Our target is a protein containing an aminotransferase class I/class II large domain, and the sequence used here may be just one domain of it. The site is a mostly helical surface where acidic and basic side chains surround small hydrophobic patches.

Here is the target: MVREYDRRRKLIVGGLNDIGLDCFNPKGAFYAFPSIKSTGLTSDEFAERLLQEQNVVTIPGDIFGDTGAGFLRCAYAASREDIKEAIDRIGIFVDGL

We start from this antibody Fv: VH: EVQLVQSGAEVKKPGASVKVSCKASGYAFRSYRIHWVRQAPGQGLEWIGGIKPHNGETFYRRKFQGRVTMTADTSTSTVYMELSSLRSEDTAVYYCARFEYIYRLFEYWGQGTLVTVSS VL: DVQVTQSPSSLSASVGDRVTITCRSSESITDDYGYNGLSWYLHKPGKAPQLLIYEASNRASGVPDRFSGSGSGTDFTLTISSLQPEDFATYYCQQLLSQPWTFGQGTKVEIK

Here is the predicted structure of the unmutated complex.
């Protein structure tokens, strides 16, 4: 069980980094916090447009105050297939910016 | 649909360089690594290396280190492989292939580019 | 480097035959999570390699169910349950656990 979440964490962090959204290994078990600063969008703009254009739900990082600005919170308690689909959709969105 | 379309056949002399292109379409170009594999006449398949298109990070098999350069142009969704100091044993069909890292697989391949090195 | 060796190097078979090809790696290619870094390809002259099997046992999209893969650790098998005319080709295994991602030497399946 813990080993499977470790795999899912590595996959989503690797995928987010591969599409250019810098993401360090999270300390928590359920969330990744990619930076979206490279896109020029605010976290609110990014999250809203990502939902509208690709049907991917994320939480803007400003929920953690100013230190979360420019980040997203992404849940990764999902299957390998769901992670692959999420990375594909986010990648399509980022490519279109 | 995912497509990888490679540049045409090349004939080169020993000591020259060749640059093969691989134009990708039908997917988010920066989301997938592109790797190169070759097959010399009468031989098996040989992995050369790969590139992450979004940042240009490369991975080369040791025997090609110093002779191969891979680059990516995100504005044209194209990856290039340049092989220098060509020898007759570099005669091969060169393929690009898209790497999917979740399952570690190569499902989509270019049509291949024949490079012939002859004196 | 992880070496992979196929057996046999070639075989002759008839349409309808069951064909078995083996791939042996010089060290385990099962990762820390129990997934096998092994793919099987079909390759015909003038064509790109076609992925048949990934992670030792999963059929790629569109691959007929007569193709199956099995094994773990160092020993892997591709089975074609009933050979068809389009299956006469050269088959390769490839390990994808550690770079360089080495291929087996190939197994040529020829019409008898």
């Amino acid at each position: 069980m813990v080993r499977e979440y470790d795999r899912r964490r590595k996959l989503i962090v690797g995928g987010l980094n591969d599409i250019g959204l810098d993401c360090f290994n999270p300390k928590g078990a359920f969330y990744a916090f990619p930076s979206i600063k490279s896109t020029g969008l605010t976290s609110d703009e990014f999250a809203e447009r990502l939902l509208q254009e690709q049907n991917v739900v994320t939480i803007p990082g400003d929920i953690f105050g100013d230190t979360g600005a420019g980040f997203l919170r992404c849940a990764y308690a999902a299957s390998r297939e769901d992670i692959k689909e999420a990375i594909d959709r986010i990648g399509i969105f980022v490519d279109g910016l | 649909e995912v497509q990888l379309v490679q540049s045409g056949a090349e004939v080169k002399k020993p000591g020259a360089s060749v640059k093969v292109s691989c134009k990708a379409s039908g997917y988010a170009f920066r989301s997938y690594r592109i790797h190169w594999v070759r097959q010399a006449p009468g031989q098996g398949l040989e992995w050369i290396g790969g590139i992450k298109p979004h940042n240009g990070e490369t991975f080369y098999r040791r025997k090609f280190q110093g002779r191969v350069t891979m680059t990516a142009d995100t504005s044209t969704s194209t990856v290039y492989m340049e092989l220098s100091s060509l020898r007759s044993e570099d005669t091969a069909v060169y393929y690009c292939a898209r790497f999917e890292y979740i399952y570690r697989l190569f499902e989509y391949w270019g049509q291949g580019t024949l490079v012939t090195v002859s004196s | 480097d992880v070496q992979v060796t196929q057996s046999p190097s070639s075989l002759s078979a008839s349409v309808g035959d069951r064909v078995t090809i083996t791939c042996r790696s010089s060290e385990s290619i099962t990762d820390d999570y129990g997934y096998n870094g092994l793919s099987w390809y079909l390759h015909k002259p003038g064509k790109a390699p076609q992925l048949l099997i990934y992670e030792a046992s999963n059929r790629a999209s569109g691959v007929p169910d007569r193709f199956s893969g099995s094994g773990s650790g160092t020993d892997f098998t591709l089975t074609i349950s009933s050979l068809q005319p389009e299956d006469f080709a050269t088959y390769y295994c490839q390990q994808l656990l550690s770079q360089p991602w080495t291929f087996g030497q190939g197994t040529k399946v020829e019409i008898k």

Numbering runs sequentially along each chain. Every structure and binding outcome you will meet is a computer prediction, with nothing measured.

We begin with heavy-chain Tyr103Ser, in CDR-H3. The tyrosine lies against target Arg80 and Lys84 and hydrogen-bonds to Glu81. The substitution is predicted to weaken binding greatly, so the starting design remains our incumbent, the design to beat. The variant cannot be placed reliably on the target. Serine keeps a hydroxyl, but probably lacks the ring's reach and surface.

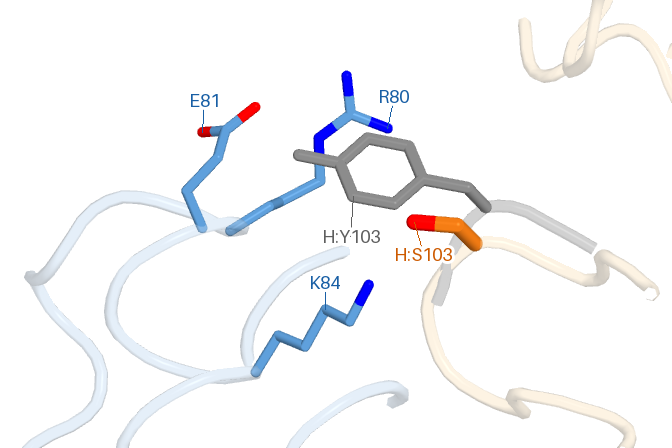
Heavy-chain Tyr103Ser beside target Arg80, Glu81 and Lys84, with the old side chain gray, the new one orange and target residues blue. The close-ups each come from a single predicted structure, whose polar contacts are dashed; the description keeps to bonds found in a majority of the models.

Next we pair heavy-chain Phe29Arg, in CDR-H1, with light-chain Gln99Glu, in CDR-L3. The phenylalanine makes a backbone hydrogen bond to target Asp95, while the glutamine has no lasting contact. This variant is predicted to strengthen binding greatly, and both substitutions enter the incumbent.

Heavy-chain Arg29 now rests against target Ile19, Ile87, Gly91 and Ile92 and forms a salt bridge with Asp88. Nearby, heavy-chain Ser31 gains target Ile19, although heavy-chain Arg30 loses its salt bridge to target Asp95. Arginine plausibly suits this spot because its long stem covers nonpolar surface while its tip meets an acid. Light-chain Glu99 still has no regular partner, but this pair alone cannot assign the credit.

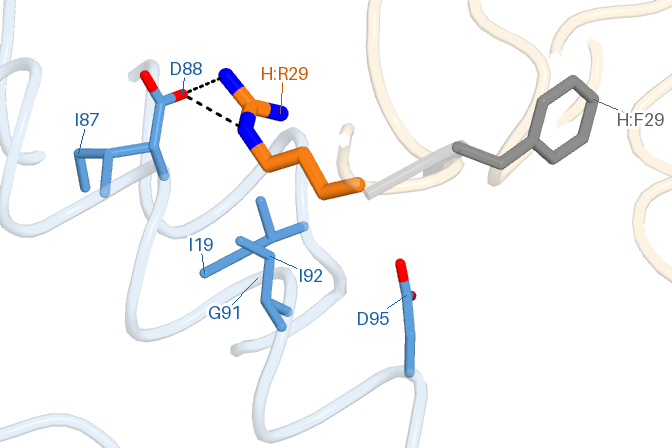
Heavy-chain Phe29Arg with target Ile19, Ile87, Asp88, Gly91, Ile92 and Asp95.

Now take heavy-chain Arg33Ile, at a CDR-H1 arginine that forms a salt bridge with target Asp18. We expect it to reduce affinity sharply. Isoleucine only grazes that aspartate, and a short nonpolar side chain presumably cannot make up for the lost charge pair.

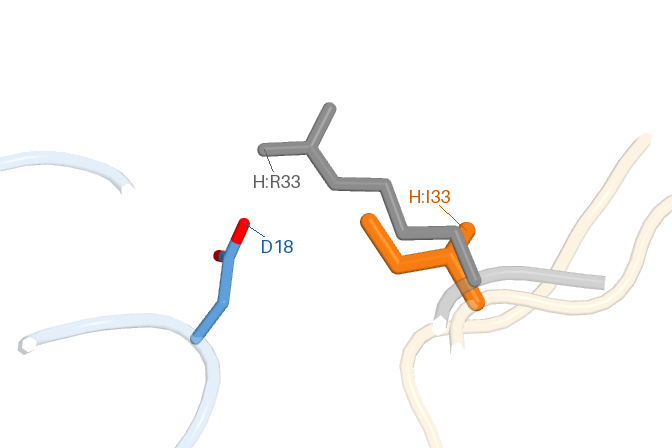
Heavy-chain Arg33Ile with target Asp18.

Heavy-chain Arg29Phe restores the original residue where arginine engages target Asp88 and the surrounding isoleucines. The reversal is predicted to weaken binding greatly. Phenylalanine merely brushes target Asp95, and heavy-chain Arg30 and Ser31 lose contacts too. Because light-chain Glu99 stays in place, this comparison isolates the arginine and suggests that it supplies much of the earlier gain.

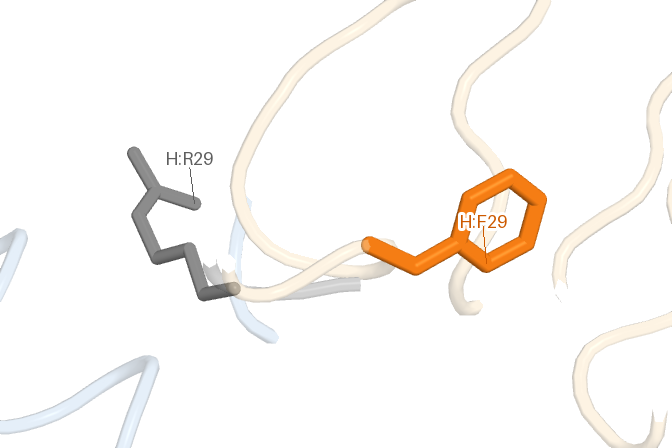
Heavy-chain Arg29Phe, with the old binder laid onto the new pose and no target residue near enough to draw.

What about heavy-chain Tyr32Gln? This CDR-H1 tyrosine leans on target Asp88 and hydrogen-bonds to it. The substitution is expected to reduce affinity. Glutamine scarcely reaches the aspartate, and heavy-chain Tyr103 loses a hydrogen bond to target Glu81. The rigid ring probably positions a polar group better than a flexible side chain can.

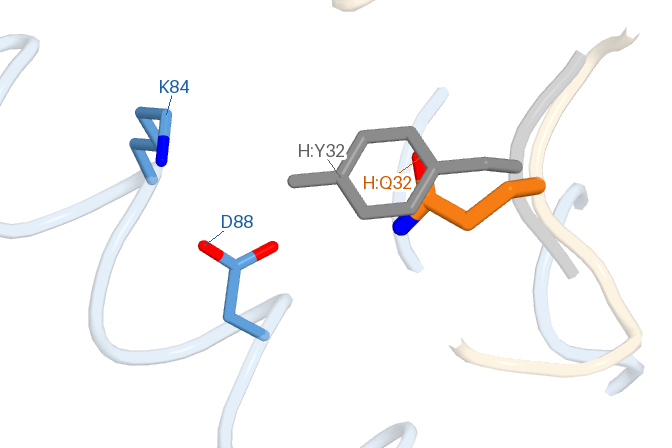
Heavy-chain Tyr32Gln with target Lys84 and Asp88.

Heavy-chain Glu100Asp shortens a CDR-H3 acid that sits against target Lys84. It is predicted to weaken binding substantially. Aspartate keeps that contact and even makes a salt bridge, so the local chemistry does not explain the result. However, heavy-chain Arg29 loses packing against target Ile19, Asp88 and Gly91. Perhaps the shorter side chain reaches its partner by shifting the fit elsewhere.

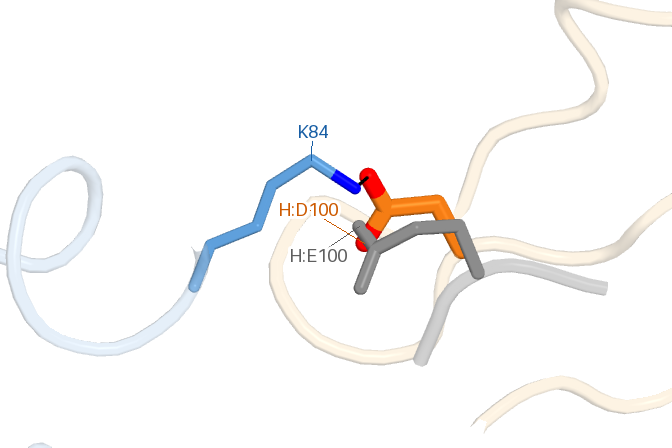
Heavy-chain Glu100Asp with target Lys84.

One position along comes heavy-chain Tyr101Ala. The tyrosine covers target Leu11, Gly14 and Gly15, hydrogen-bonding to the backbone there. Alanine is expected to reduce affinity. It makes only glancing contact with target Leu11 and Asp18. Glycines leave a helix face open, and a broad ring likely fills that space better than a methyl group.

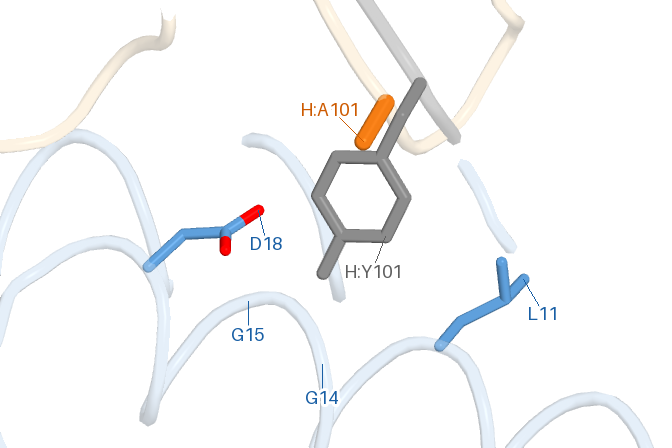
Heavy-chain Tyr101Ala with target Leu11, Gly14, Gly15 and Asp18.

Consider heavy-chain Arg29His together with light-chain Tyr33Val. The arginine occupies the patch around target Asp88; the CDR-L1 tyrosine lies against target Arg3 and Arg7 and hydrogen-bonds to Asp6 and Lys10. Together they are predicted to weaken binding greatly. Histidine finds no consistent contact, while valine keeps the packing without the hydrogen bonds. Either loss could be responsible.

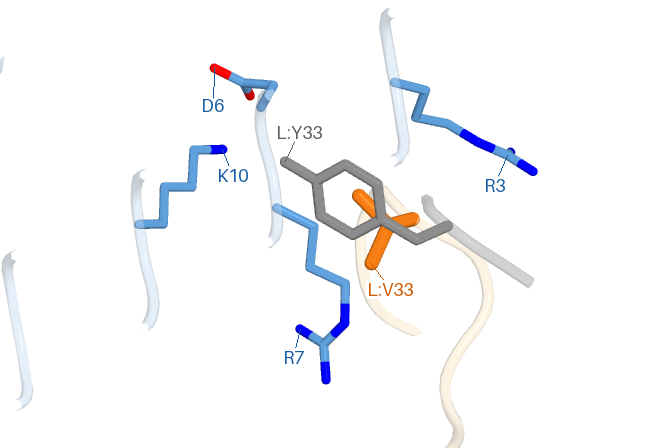
Light-chain Tyr33Val with target Arg3, Asp6, Arg7 and Lys10.

Heavy-chain Tyr103Asp puts an acid where the ring meets target Arg80, Glu81 and Lys84. This is expected to reduce affinity severely. No dependable bound arrangement emerges. Despite the positive charges nearby, aspartate is probably too small to replace the ring, much as serine seems to be.

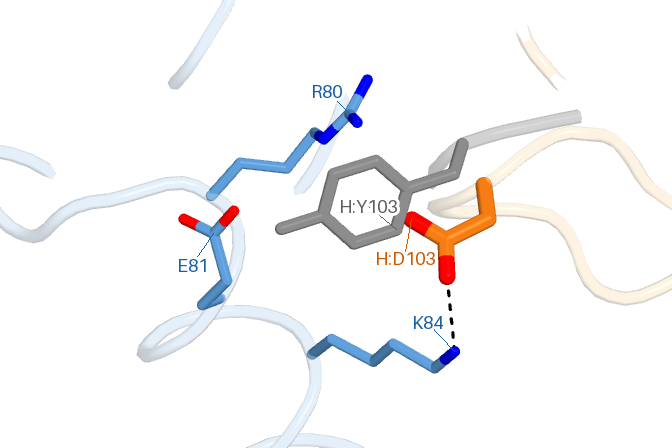
Heavy-chain Tyr103Asp with target Arg80, Glu81 and Lys84.

Our next variant combines heavy-chain Ser31Pro and light-chain Tyr33Asp. The serine touches target Ile19, and the tyrosine spans the target helix from Arg3 to Lys10. The combination is predicted to weaken binding greatly. The complex is too uncertain for us to read its contacts. Proline may distort CDR-H1, or the missing ring may matter more; we cannot separate them.

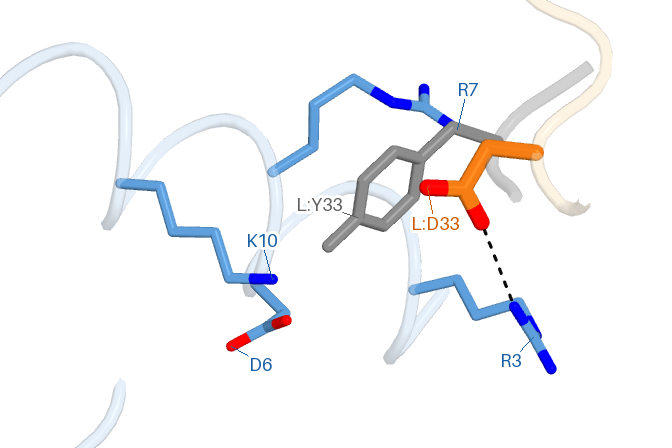
Light-chain Tyr33Asp with target Arg3, Asp6, Arg7 and Lys10.

Now we have heavy-chain His54Leu with heavy-chain Tyr103Gln. The CDR-H2 histidine touches target Gly20, in a loop, and the tyrosine engages target Arg80, Glu81 and Lys84. We expect this pair to reduce affinity sharply. Leucine settles against target Ile19, glutamine retains only target Lys84, and heavy-chain Tyr32 lets go of target Asp88. Losing the tyrosine ring is a plausible cause, though leucine may contribute.

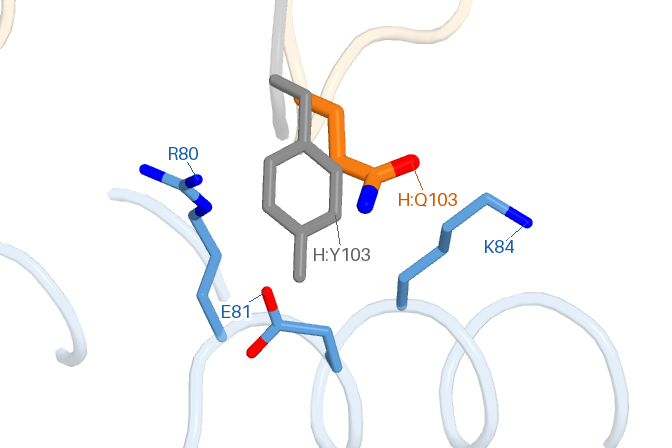
Heavy-chain Tyr103Gln with target Arg80, Glu81 and Lys84.

Heavy-chain Tyr103Lys brings a positive charge to the position that hydrogen-bonds to target Glu81. It is predicted to weaken binding greatly, and its placement is unresolved. Repulsion from target Arg80 and Lys84 is possible, but the simpler inference is that every replacement so far lacks the aromatic ring.

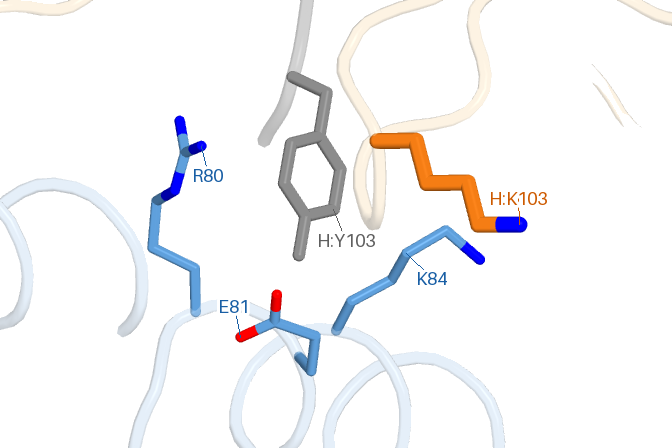
Heavy-chain Tyr103Lys, laid onto the earlier design's pose, with target Arg80, Glu81 and Lys84.

Take heavy-chain Arg29Tyr alongside heavy-chain His54Leu. The arginine pairs with target Asp88 amid the isoleucines, and the histidine meets target Gly20. This variant is expected to reduce affinity substantially. Leucine contacts target Asp18 and Ile19, while tyrosine makes just a backbone hydrogen bond to target Asp95, as the starting phenylalanine does. Rings seem unable to take over the arginine's role, although the second substitution clouds the comparison.

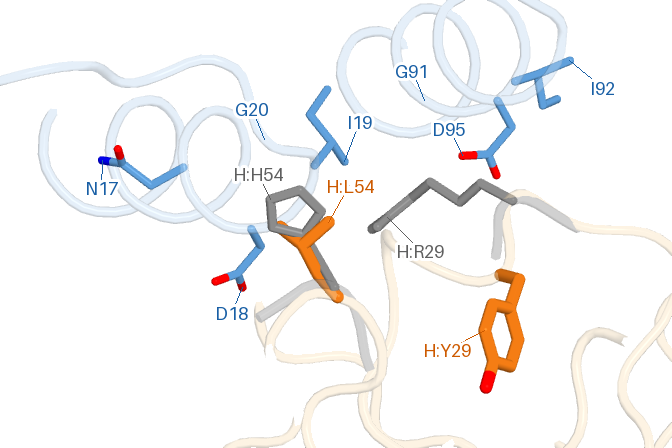
Heavy-chain Arg29Tyr and His54Leu with target Asn17 through Gly20, Gly91, Ile92 and Asp95.

Over in CDR-L1, light-chain Asp32Tyr changes a residue whose backbone hydrogen-bonds to target Arg3. The substitution is predicted to strengthen binding, and this variant becomes the incumbent. Tyrosine keeps the backbone bond and adds packing against that arginine, which probably explains the gain. Meanwhile, heavy-chain Tyr101 trades hydrogen bonds to the target backbone at Leu11 and Gly15 for one at Lys10, so the effect may extend beyond this loop.

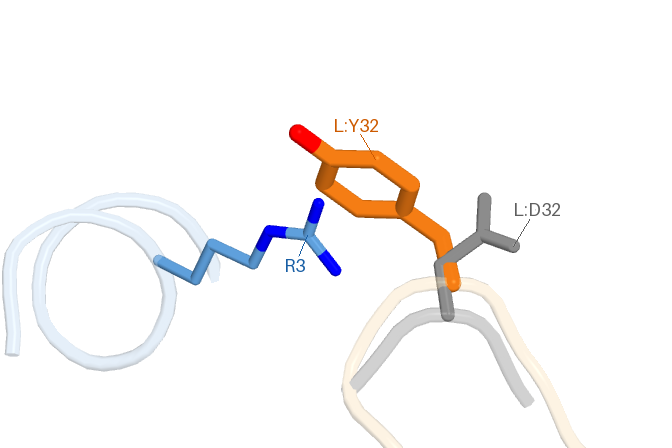
Light-chain Asp32Tyr with target Arg3.

On this background come heavy-chain Arg33Tyr and light-chain Tyr33Glu. The arginine pairs with target Asp18, and the tyrosine contacts target Arg3, Asp6, Arg7 and Lys10. The two are expected to reduce affinity severely. We get no trustworthy picture of the complex. Removing a salt bridge and a well-connected ring could each be costly, but their shares are unknown.

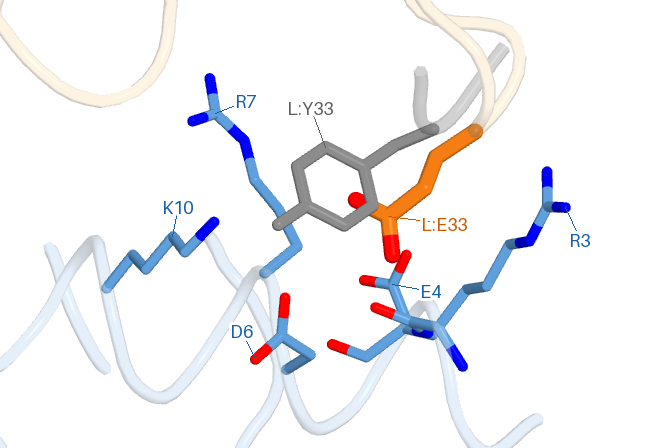
Light-chain Tyr33Glu, laid onto the earlier design's pose, with target Arg3, Glu4, Asp6, Arg7 and Lys10.

Light-chain Tyr32Trp exchanges the ring lying against target Arg3 for another aromatic. It is predicted to weaken binding greatly. With no reliable docking, the contacts cannot tell us why. Tryptophan may be too bulky for a position that accommodates both aspartate and tyrosine.

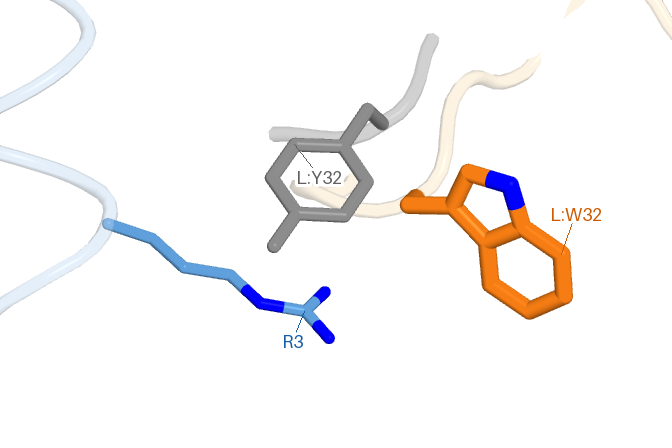
Light-chain Tyr32Trp, laid onto the earlier design's pose, with target Arg3.

Staying in CDR-L1, we combine light-chain Tyr32Arg and Tyr35Val. The first tyrosine touches target Arg3; the second hydrogen-bonds to target Glu4 and rests on Arg80. We expect the variant to reduce affinity sharply. Its position on the target is uncertain. The new arginine may be repelled by this basic stretch, and valine lacks tyrosine's reach and hydroxyl, but neither is tested alone.

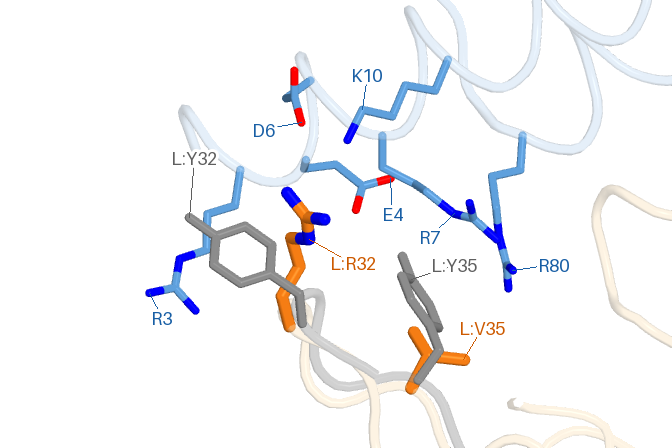
Light-chain Tyr32Arg and Tyr35Val, laid onto the earlier design's pose, with target Arg3, Glu4, Asp6, Arg7, Lys10 and Arg80.

Heavy-chain Arg33His takes us back to the salt bridge with target Asp18. This substitution is predicted to weaken binding greatly. Histidine touches the aspartate and hydrogen-bonds to it, but the salt bridge goes, as does the one from heavy-chain Lys52. Histidine is mostly uncharged at neutral pH, so this result and the isoleucine one suggest that the position needs a long, positive side chain.

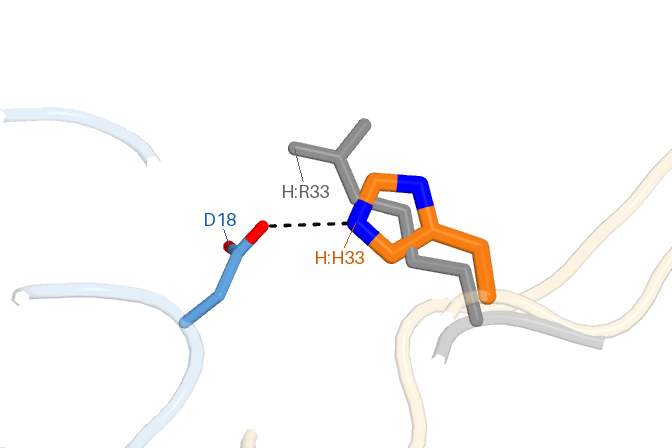
Heavy-chain Arg33His with target Asp18.

The best design overall carries heavy-chain Phe29Arg with light-chain Gln99Glu and Asp32Tyr. Relative to the start, this set is expected to enhance affinity greatly, though confidence in the modelled interface is only moderate.

Here is its sequence: VH: EVQLVQSGAEVKKPGASVKVSCKASGYARRSYRIHWVRQAPGQGLEWIGGIKPHNGETFYRRKFQGRVTMTADTSTSTVYMELSSLRSEDTAVYYCARFEYIYRLFEYWGQGTLVTVSS VL: DVQVTQSPSSLSASVGDRVTITCRSSESITDYYGYNGLSWYLHKPGKAPQLLIYEASNRASGVPDRFSGSGSGTDFTLTISSLQPEDFATYYCQQLLSEPWTFGQGTKVEIK

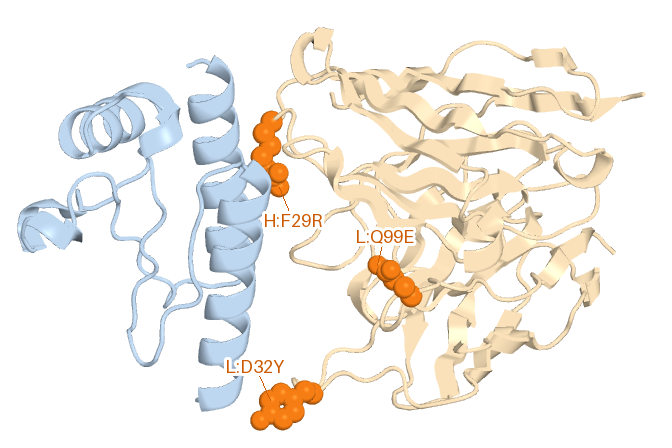
The whole final complex, with the target pale blue, the binder pale orange and side chains that differ from the start as orange spheres.

So what does this target want? At its acids, the predictions favor long, positive side chains: heavy-chain Arg29 reaching across the isoleucine patch to target Asp88, and heavy-chain Arg33, accompanied by Lys52, at target Asp18. Along its helices, they favor tyrosines that combine packing with hydrogen bonding. Heavy-chain Tyr103 serves target Arg80, Glu81 and Lys84, heavy-chain Tyr101 covers the glycines, and heavy-chain Tyr32 meets target Asp88. Light-chain Tyr32 suits target Arg3. The case for light-chain Tyr33 and Tyr35 rests on paired substitutions, and light-chain Glu99 has no demonstrated role.

The predictions argue against trading those tyrosines for small or charged residues, replacing either arginine with a neutral side chain, enlarging light-chain Tyr32 to tryptophan, or shortening heavy-chain Glu100. On this surface, they favor charge pairing that leaves the surrounding packing intact.